# Antibody mutations against a C-type lysozyme inhibitor domain

The target was a C-type lysozyme inhibitor domain-containing protein from Pseudomonadota.

Target sequence: MKKLALAAALLALAACASPTTPGGPRADWRCDGGAAFSMRLTSEGNAEVFAAGQIYHLPGVQAGSGTRYTNGSVEYWEHGDEAMLNGARGGPYTNCRRG

Starting Fv, numbered sequentially along each chain: VH: QVQLPESGPRLVKPSETLSLTCSVSGESITRLGVSWTWIRQHPGKGLEWIGNIFSGGNTFYSPSLKTRLTISIDTSKNQFYLRLNSATAADTAVYYCARTVLGKNSSGLYYDAMDVWGQGTTVTVSS VL: DIVMTQSPLSLPVTPGEPASISCRSSQSLLESNGYNYLDWYLQKPGQSPQLLIYLGSNRASGVPDRFSGSGSGTYFTLKISRVEAEDVGVYYCMQITWRRITFGQGTKVEIK

The predicted pose of the binder on its target:
């Protein structure tokens, strides 16, 4: 059932992503407890995160290592094959790995 | 004014669990852009990082302590916790909690800073 | 894990004279964005540590301009152009990576 929510979320992101706004490839993240989310970079350099039926638009911030994005309520931080997502619906999102 | 008082037993017997609480006052522990940090200082030695926790539950632990270490958070009490199992005399130290913030300077440059520290609490592990 | 090595570990100083502390990391702290993720902290006697320098060379708010940080990659220096009595304490270099924070051993600065 969690995988169905993710699949529906990916389809919703594809439908919401305008063909006229190019973006990067979508990354899928699998986390502890069966939690999952996906994201892509927009052409503006922001992170578009989809989690549990919600879309989050996260401006980039500089980090000590890896890549970090936040809107003040939701935060996505990735480093190599690992990531975390804080503040989004459907959490906790811990120990996340690329899917 | 943000303050981070530490509390917990000051004497722990060997093999028992060292447990400390950091109470966060002056702001919500759920503030984004921050992590909540444990650091210790052994007698006559420098600072040693123990681990961090974010309000969403993500933790990062020192490799040397990871197998014995749990850091947890209770957002309803505005507190975070340190548990170190199987304590030995080598765990005798002053323990600090700290806030690590994502600061931003006037030019828009972000940086991490441990900007608020507790006063520290001495924990002795002995029979 | 990243090892941070400071030199010297003890630094007796005369007020009014310069002081210099070095820090070497076992791995480069220079990220692809062009910034060095190396900070300096001071723990004055009886006080908690306070940030002096961030990202290799930026002074934190309220830090006097007699403090400066320099270096890149694996080798960094903190300089005090004219030591004052209030500058005594233990100076730490520190790095933050995605999953780790590492302090140097500390340099104790004290009046001769």
């Amino acid at each position: 059932m969690k995988k169905l929510a993710l699949a529906a979320a990916l389809l919703a992101l594809a439908a919401c992503a305008s063909p006229t706004t190019p973006g990067g490839p979508r990354a899928d993240w699998r986390c502890d407890g069966g939690a999952a989310f996906s994201m892509r970079l927009t052409s503006e350099g922001n992170a578009e995160v989809f989690a549990a039926g919600q879309i989050y638009h996260l401006p980039g911030v500089q980090a000590g290592s890896g890549t970090r994005y936040t809107n003040g309520s939701v935060e996505y931080w990735e480093h190599g094959d690992e990531a975390m997502l804080n503040g989004a619906r459907g959490g906790p999102y811990t120990n996340c790995r690329r899917g | 004014q943000v303050q981070l008082p530490e509390s917990g037993p000051r004497l722990v017997k060997p093999s028992e669990t060292l447990s400390l609480t950091c109470s966060v006052s002056g702001e919500s522990i759920t503030r984004l852009g921050v992590s909540w940090t444990w650091i210790r200082q052994h007698p006559g030695k420098g600072l040693e990082w123990i681990g961090n926790i974010f309000s969403g539950g993500n933790t990062f632990y020192s490799p040397s302590l990871k197998t014995r270490l749990t850091i947890s958070i209770d957002t309803s009490k505005n507190q975070f916790y340190l548990r170190l199992n199987s304590a030995t005399a080598a765990d005798t130290a002053v323990y600090y909690c700290a806030r690590t913030v994502l600061g931003k300077n006037s030019s828009g440059l972000y940086y991490d800073a441990m900007d608020v520290w507790g006063q520290g609490t001495t924990v002795t592990v002995s029979s | 894990d990243i090892v941070m090595t400071q030199s010297p570990l003890s630094l007796p100083v005369t007020p009014g004279e310069p002081a210099s502390i070095s820090c070497r990391s076992s791995q480069s702290l220079l990220e692809s964005n062009g910034y060095n993720y190396l900070d300096w902290y001071l723990q004055k006697p009886g006080q908690s540590p306070q940030l002096l320098i961030y990202l290799g060379s930026n002074r934190a708010s309220g830090v006097p301009d007699r403090f400066s940080g320099s270096g890149s990659g694996t080798y960094f220096t903190l300089k005090i152009s004219r030591v004052e009595a209030e500058d005594v304490g233990v100076y730490y270099c520190m790095q933050i990576t995605w999953r780790r924070i590492t302090f140097g051993q500390g340099t104790k600065v004290e009046i001769k």

Every structure and effect on binding reported here came from computation rather than experiment.

## The heavy-chain loops

Relative to the starting design, VH Leu32→Ile/VL Ile96→Leu made the predicted interaction much stronger, and this design became the reference. In CDR-H1, VH Ile32 kept leucine's packing on target Gly72 and Ser73 but exchanged Val74 for Asn86. VH Asn58 moved a hydrogen bond from target Asn86 to the Asn95 backbone, and VL Trp98 gained contact with target Glu78. VL position 96 went from grazing target Gly64 to making no consistent contact.

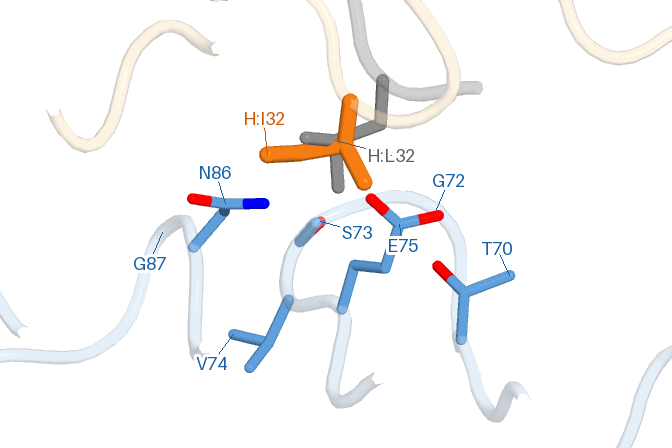
VH Leu32→Ile near target Gly72, Ser73, Val74 and Asn86, with the old side chain gray, the new one orange and target residues blue. The close-ups each come from a single predicted structure, whose polar contacts are dashed; only those that persist from model to model count as bonds in the text.

As a variant of the reference, VH Gly56→Ile/VL Asn33→Ser was a much weaker predicted binder. In CDR-H2, isoleucine packed against target Met84, Asn86 and Thr94, where glycine had made little contact. However, VH Asn58 lost its hydrogen bond to the target Tyr93 backbone, and VH Phe60 left target Met84, suggesting that the added bulk displaced its neighbours. Either residue at VL 33 only brushed target Gln62.

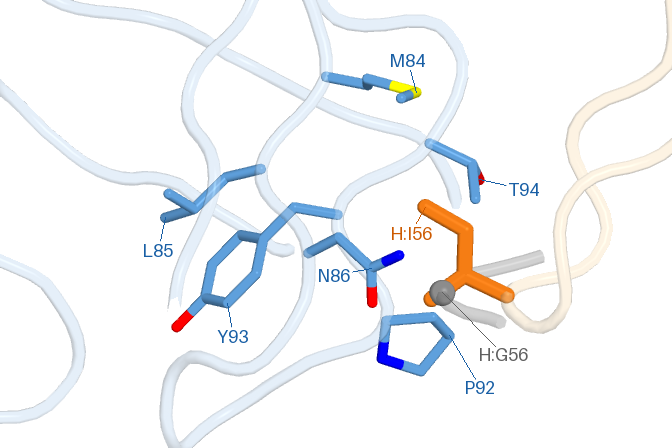
VH Gly56→Ile beside target Met84, Asn86, Tyr93 and Thr94.

For VH Leu109→Arg/VH Tyr111→Phe, computed binding was much lower. In the reference, these CDR-H3 residues had respectively packed on target Gln62 and grazed Ala63. The variant could not be placed reliably, so the effects of adding a charge and removing a hydroxyl remained unclear.

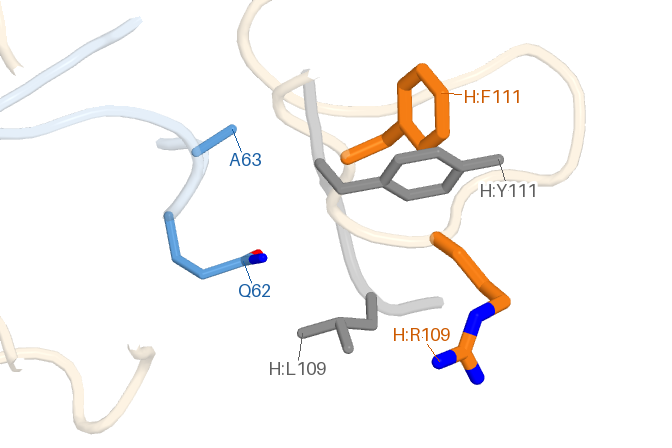
VH Leu109→Arg/VH Tyr111→Phe laid onto the reference pose near target Gln62 and Ala63.

VH Ile32→Phe made the modelled interaction much weaker than the reference's. No dependable structure emerged, but the ring may have fitted poorly where isoleucine had met target Gly72, Ser73 and Asn86.

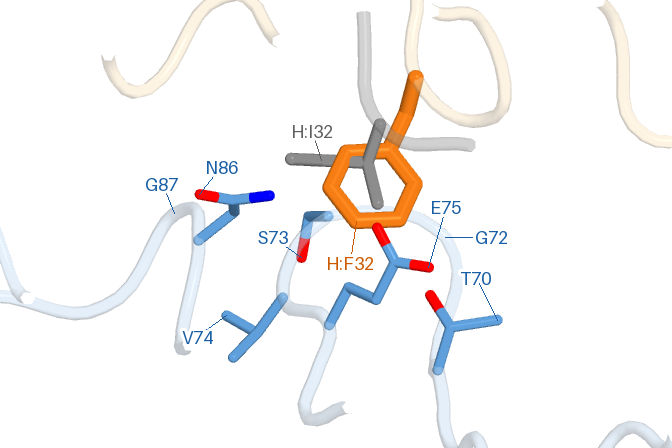
VH Ile32→Phe near target Gly72, Ser73 and Asn86.

VH Gly56→Ile/VH Tyr110→Asn was also expected to be a much weaker binder, and its placement was uncertain. It removed the CDR-H3 ring that had packed on target Val61 and Gln62 and again put bulk at VH 56. Either could have been responsible.

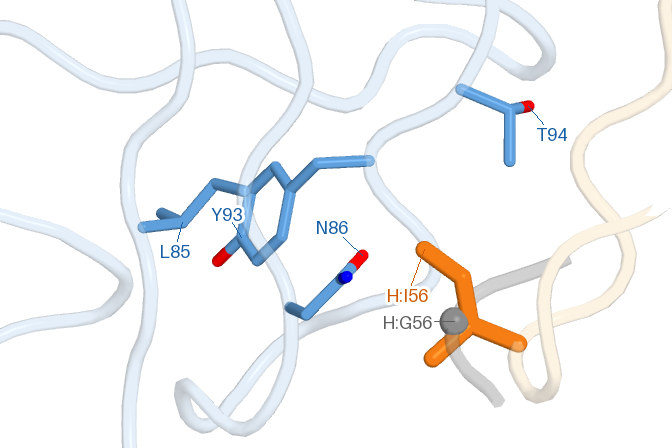
VH Gly56→Ile near target Asn86, Tyr93 and Thr94.

## The loops around target Val61 to Ser65

For VL Thr97→Asp, predicted binding was higher, and the mutation entered the reference. Both side chains at this CDR-L3 position only skimmed target Ser65, so the contacts did not explain the gain.

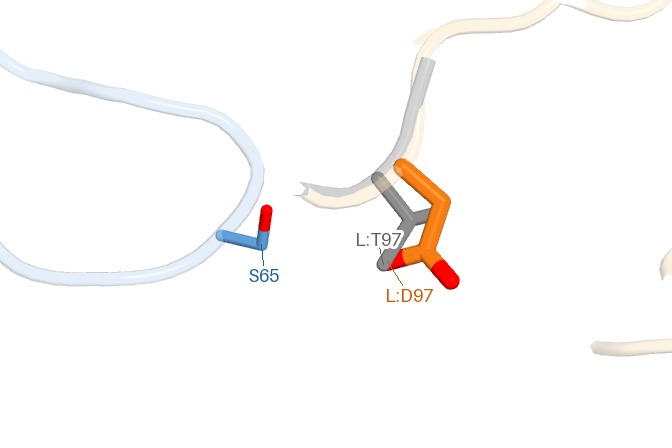
VL Thr97→Asp beside target Ser65.

Relative to this reference, VH Tyr110→Trp/VL Glu31→Ile/VL Tyr37→Leu made the computed interaction much weaker. VH Trp110 kept target Val61 and the backbone hydrogen bond to Gln62, but packed on Thr70 instead of Gln62. In CDR-L1, VL Ile31 shifted from target Gly64 to Gln62, while VL Leu37 largely gave up tyrosine's packing on target Ala63 and Gly64. Poorer coverage of this loop may have contributed, although contacts also shifted as far away as CDR-H2.

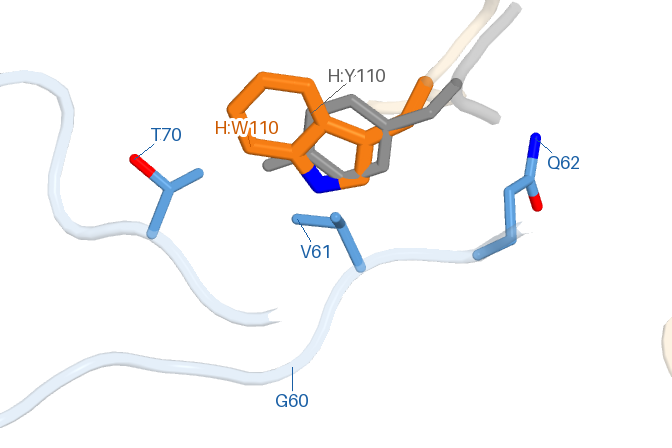
VH Tyr110→Trp near target Val61, Gln62 and Thr70.

As a variant of the reference, VL Asp97→Gln was a much weaker predicted binder. Glutamine, too, scarcely reached target Ser65. Aspartate's advantage over both threonine and glutamine might have reflected its charge or an influence on loop shape.

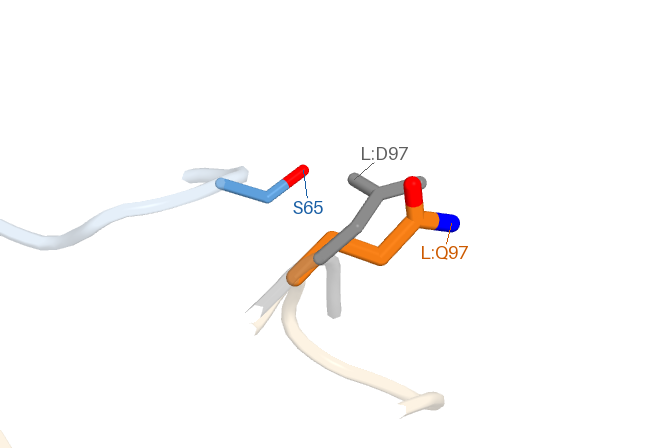
VL Asp97→Gln beside target Ser65.

For VH Thr100→Ile/VL Glu31→His/VL Ala60→Phe, modelled binding was higher, and all three mutations were carried forward. VL His31 packed on target Gly64 as glutamate had, while VH 100 and VL 60 made no lasting target contact before or after. A flat ring may have suited the exposed glycine backbone, but no mutation could be credited alone.

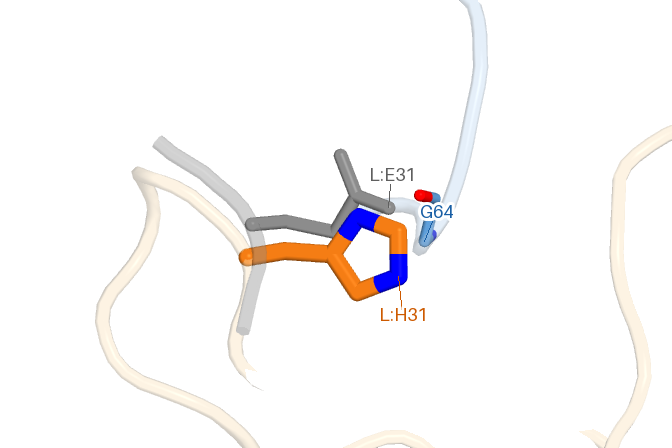
VL Glu31→His beside target Gly64.

## CDR-H1 and CDR-H3

Relative to the updated reference, VH Ile32→Phe made the predicted interaction much weaker. Isoleucine had spanned target Gly72 through Glu75 and reached Asn86. Phenylalanine kept the first stretch but traded Asn86 for Thr70, suggesting that shape mattered more than hydrophobic bulk.

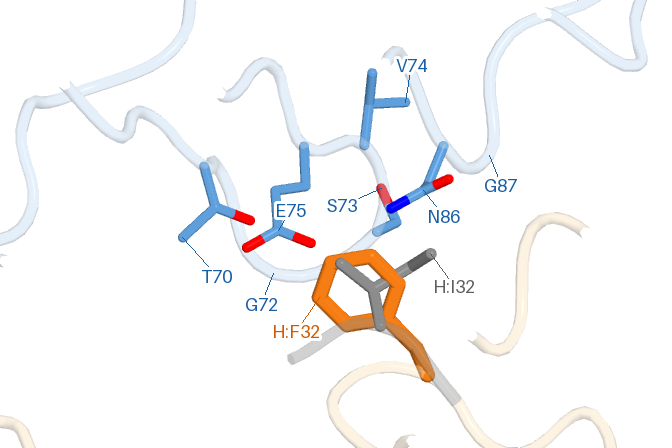
VH Ile32→Phe near target Thr70, Gly72 to Glu75, and Asn86.

VH Tyr110→Gln was a weaker computed binder than the reference. Glutamine retained the contact with target Val61 and the backbone hydrogen bond to Gln62, and added a hydrogen bond to Gln62's main chain. VH Leu102 also gained contact with target Val61. These gains apparently did not replace tyrosine's packing on target Gln62.

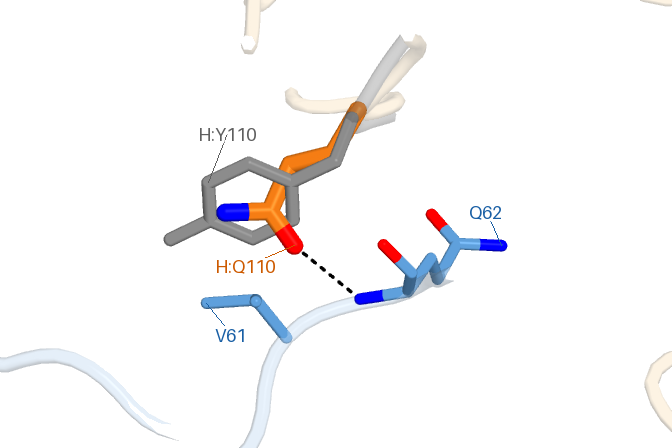
VH Tyr110→Gln beside target Val61 and Gln62.

For the reversion VH Ile32→Leu, expected binding was much lower. Leucine packed only on target Ser73 and Gly87, losing Gly72, Val74, Glu75 and Asn86. Because the two residues are isomers, this pointed to the fit of isoleucine's β-branched shape. It also supported a role for VH Ile32 in the first design's gain.

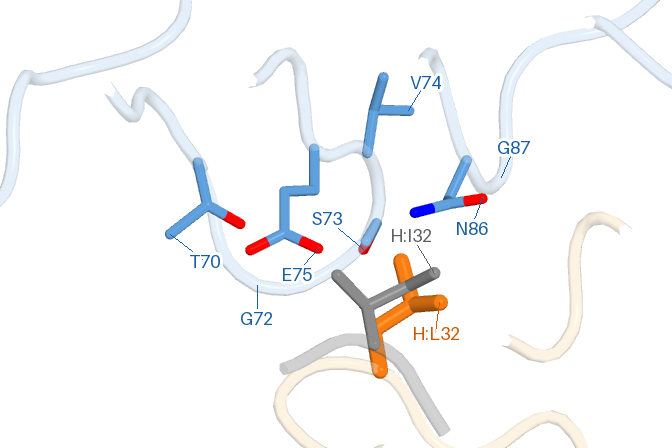
VH Ile32→Leu near target Gly72 to Glu75, Asn86 and Gly87.

Relative to the reference, VH Leu102→Val/VL Tyr35→Leu made the modelled interaction much weaker. In CDR-H3, valine packed on target Arg68 as leucine had. In CDR-L1, VL Leu35 packed on target Gln62, which tyrosine had only brushed. These contacts offered no explanation for the loss.

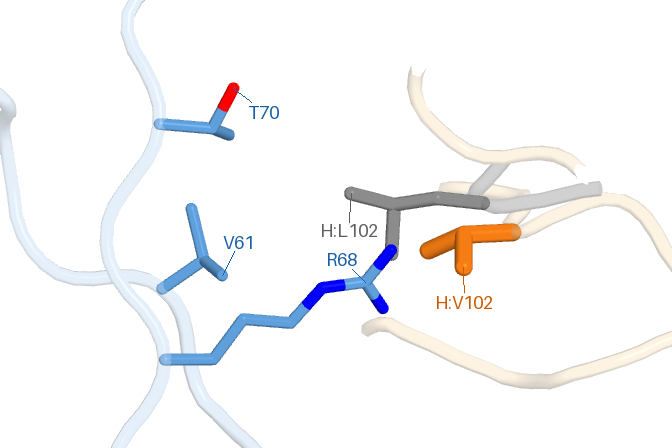
VH Leu102→Val near target Val61, Arg68 and Thr70.

## Target Arg68 and the neighbouring loop

As a variant of the reference, VH Leu102→Glu/VH Tyr110→Thr/VL His31→Ser was a weaker predicted binder. VH Glu102 replaced packing on target Arg68 with a salt bridge, but VH Asp112 lost its own bridge to that arginine. VL Ser31 kept target Gly64 and added a hydrogen bond to its backbone, while VL Tyr37 left target Ala63. VH Thr110 lost target Val61 and nearly all contact with Gln62, a plausible cost of removing the ring.

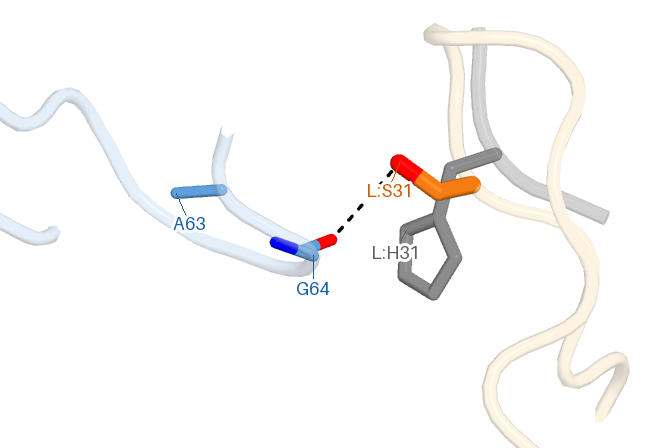
VL His31→Ser beside target Ala63 and Gly64.

For VH Leu102→Tyr/VH Leu109→Thr/VH Met114→Ile/VL Arg99→Gly, computed binding was higher, and this design became the reference. VH Tyr102 exchanged packing on target Arg68 for a backbone hydrogen bond to it, and packed on target Trp77. VH Thr109 lost a marginal contact with target Gln62, and VH 114 still had no consistent contact. Salt bridges from VL Arg99 to target Glu82 and from VH Asp112 to target Arg68 disappeared, as did VL Tyr37's packing on target Ala63. The new aromatic contact may have compensated, but it was not tested alone.

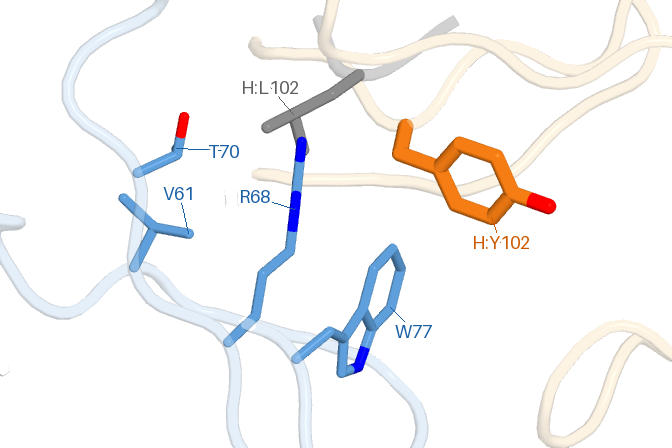
VH Leu102→Tyr near target Arg68 and Trp77.

Relative to that reference, VL His31→Glu/VL Asn33→Asp/VL Tyr37→Val made the predicted interaction weaker. VL Glu31 packed on target Gly64 and Ser65 but lacked histidine's hydrogen bond to the Ala63 backbone. VL Asp33 loosened contact with target Gln62, while VL Val37 kept target Gly64. Despite some gains nearby, VH Tyr110 left target Val61, and VL Trp98 lost its packing on target Glu78 and hydrogen bond to Glu82. The added negative charges may have been unfavorable near this acidic patch.

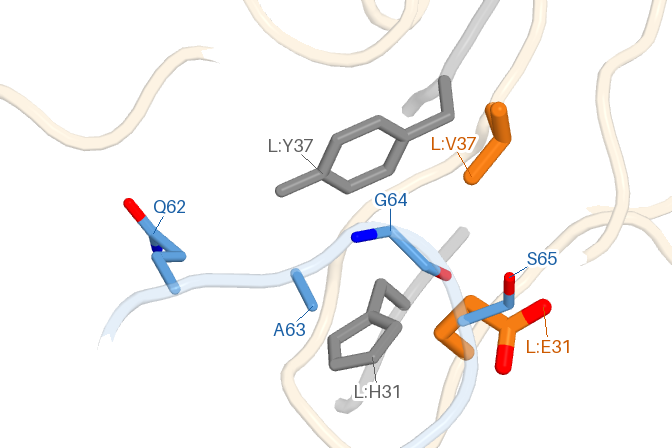
VL His31→Glu/VL Tyr37→Val along target Gln62 to Ser65.

## What the target asks of a binder

The best design was the one that introduced VH Tyr102, and it was predicted to bind much more strongly than the starting Fv. It carried VH Ile32, Ile100, Tyr102, Thr109 and Ile114, with VL His31, Phe60, Leu96, Asp97 and Gly99.

Its sequence: VH: QVQLPESGPRLVKPSETLSLTCSVSGESITRIGVSWTWIRQHPGKGLEWIGNIFSGGNTFYSPSLKTRLTISIDTSKNQFYLRLNSATAADTAVYYCARIVYGKNSSGTYYDAIDVWGQGTTVTVSS VL: DIVMTQSPLSLPVTPGEPASISCRSSQSLLHSNGYNYLDWYLQKPGQSPQLLIYLGSNRFSGVPDRFSGSGSGTYFTLKISRVEAEDVGVYYCMQLDWGRITFGQGTKVEIK

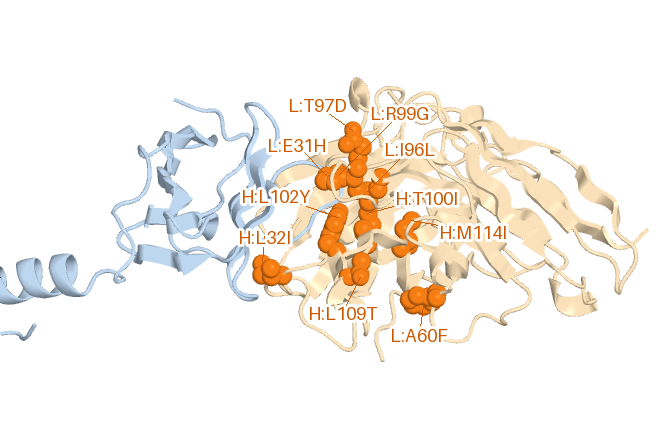
The final complex, with the target pale blue, the binder pale orange and side chains that differ from the start as orange spheres.

The predictions favored isoleucine at VH 32, against target Gly72, Ser73, Glu75 and Asn86, over leucine or phenylalanine. They also favored tyrosine at VH 110, covering target Val61 and Gln62, and aspartate at VL 97, despite its minimal contact.

Aromatic residues carried much of the remaining modelled interface. VH Phe54, VH Tyr102 and VL Trp98 surrounded target Trp77, while VH Phe54, VH Phe60 and VL Trp98 covered target Met84. VL His31 and Tyr37 lay against target Gly64. Hydrogen bonds from VH Asn58 to the target Tyr93 and Asn95 backbone, and from the VH Gly56 backbone to target Asn86, added polar anchors. Support for these choices came from structures or combined mutations and was less direct.

On the same tentative footing, the predictions argued against bulk at VH 56 and against replacing the CDR-L1 tyrosines with aliphatic residues. Overall, they favored well-fitted packing and backbone hydrogen bonds: an added polar contact did not guarantee a gain, and the best design did without both starting salt bridges.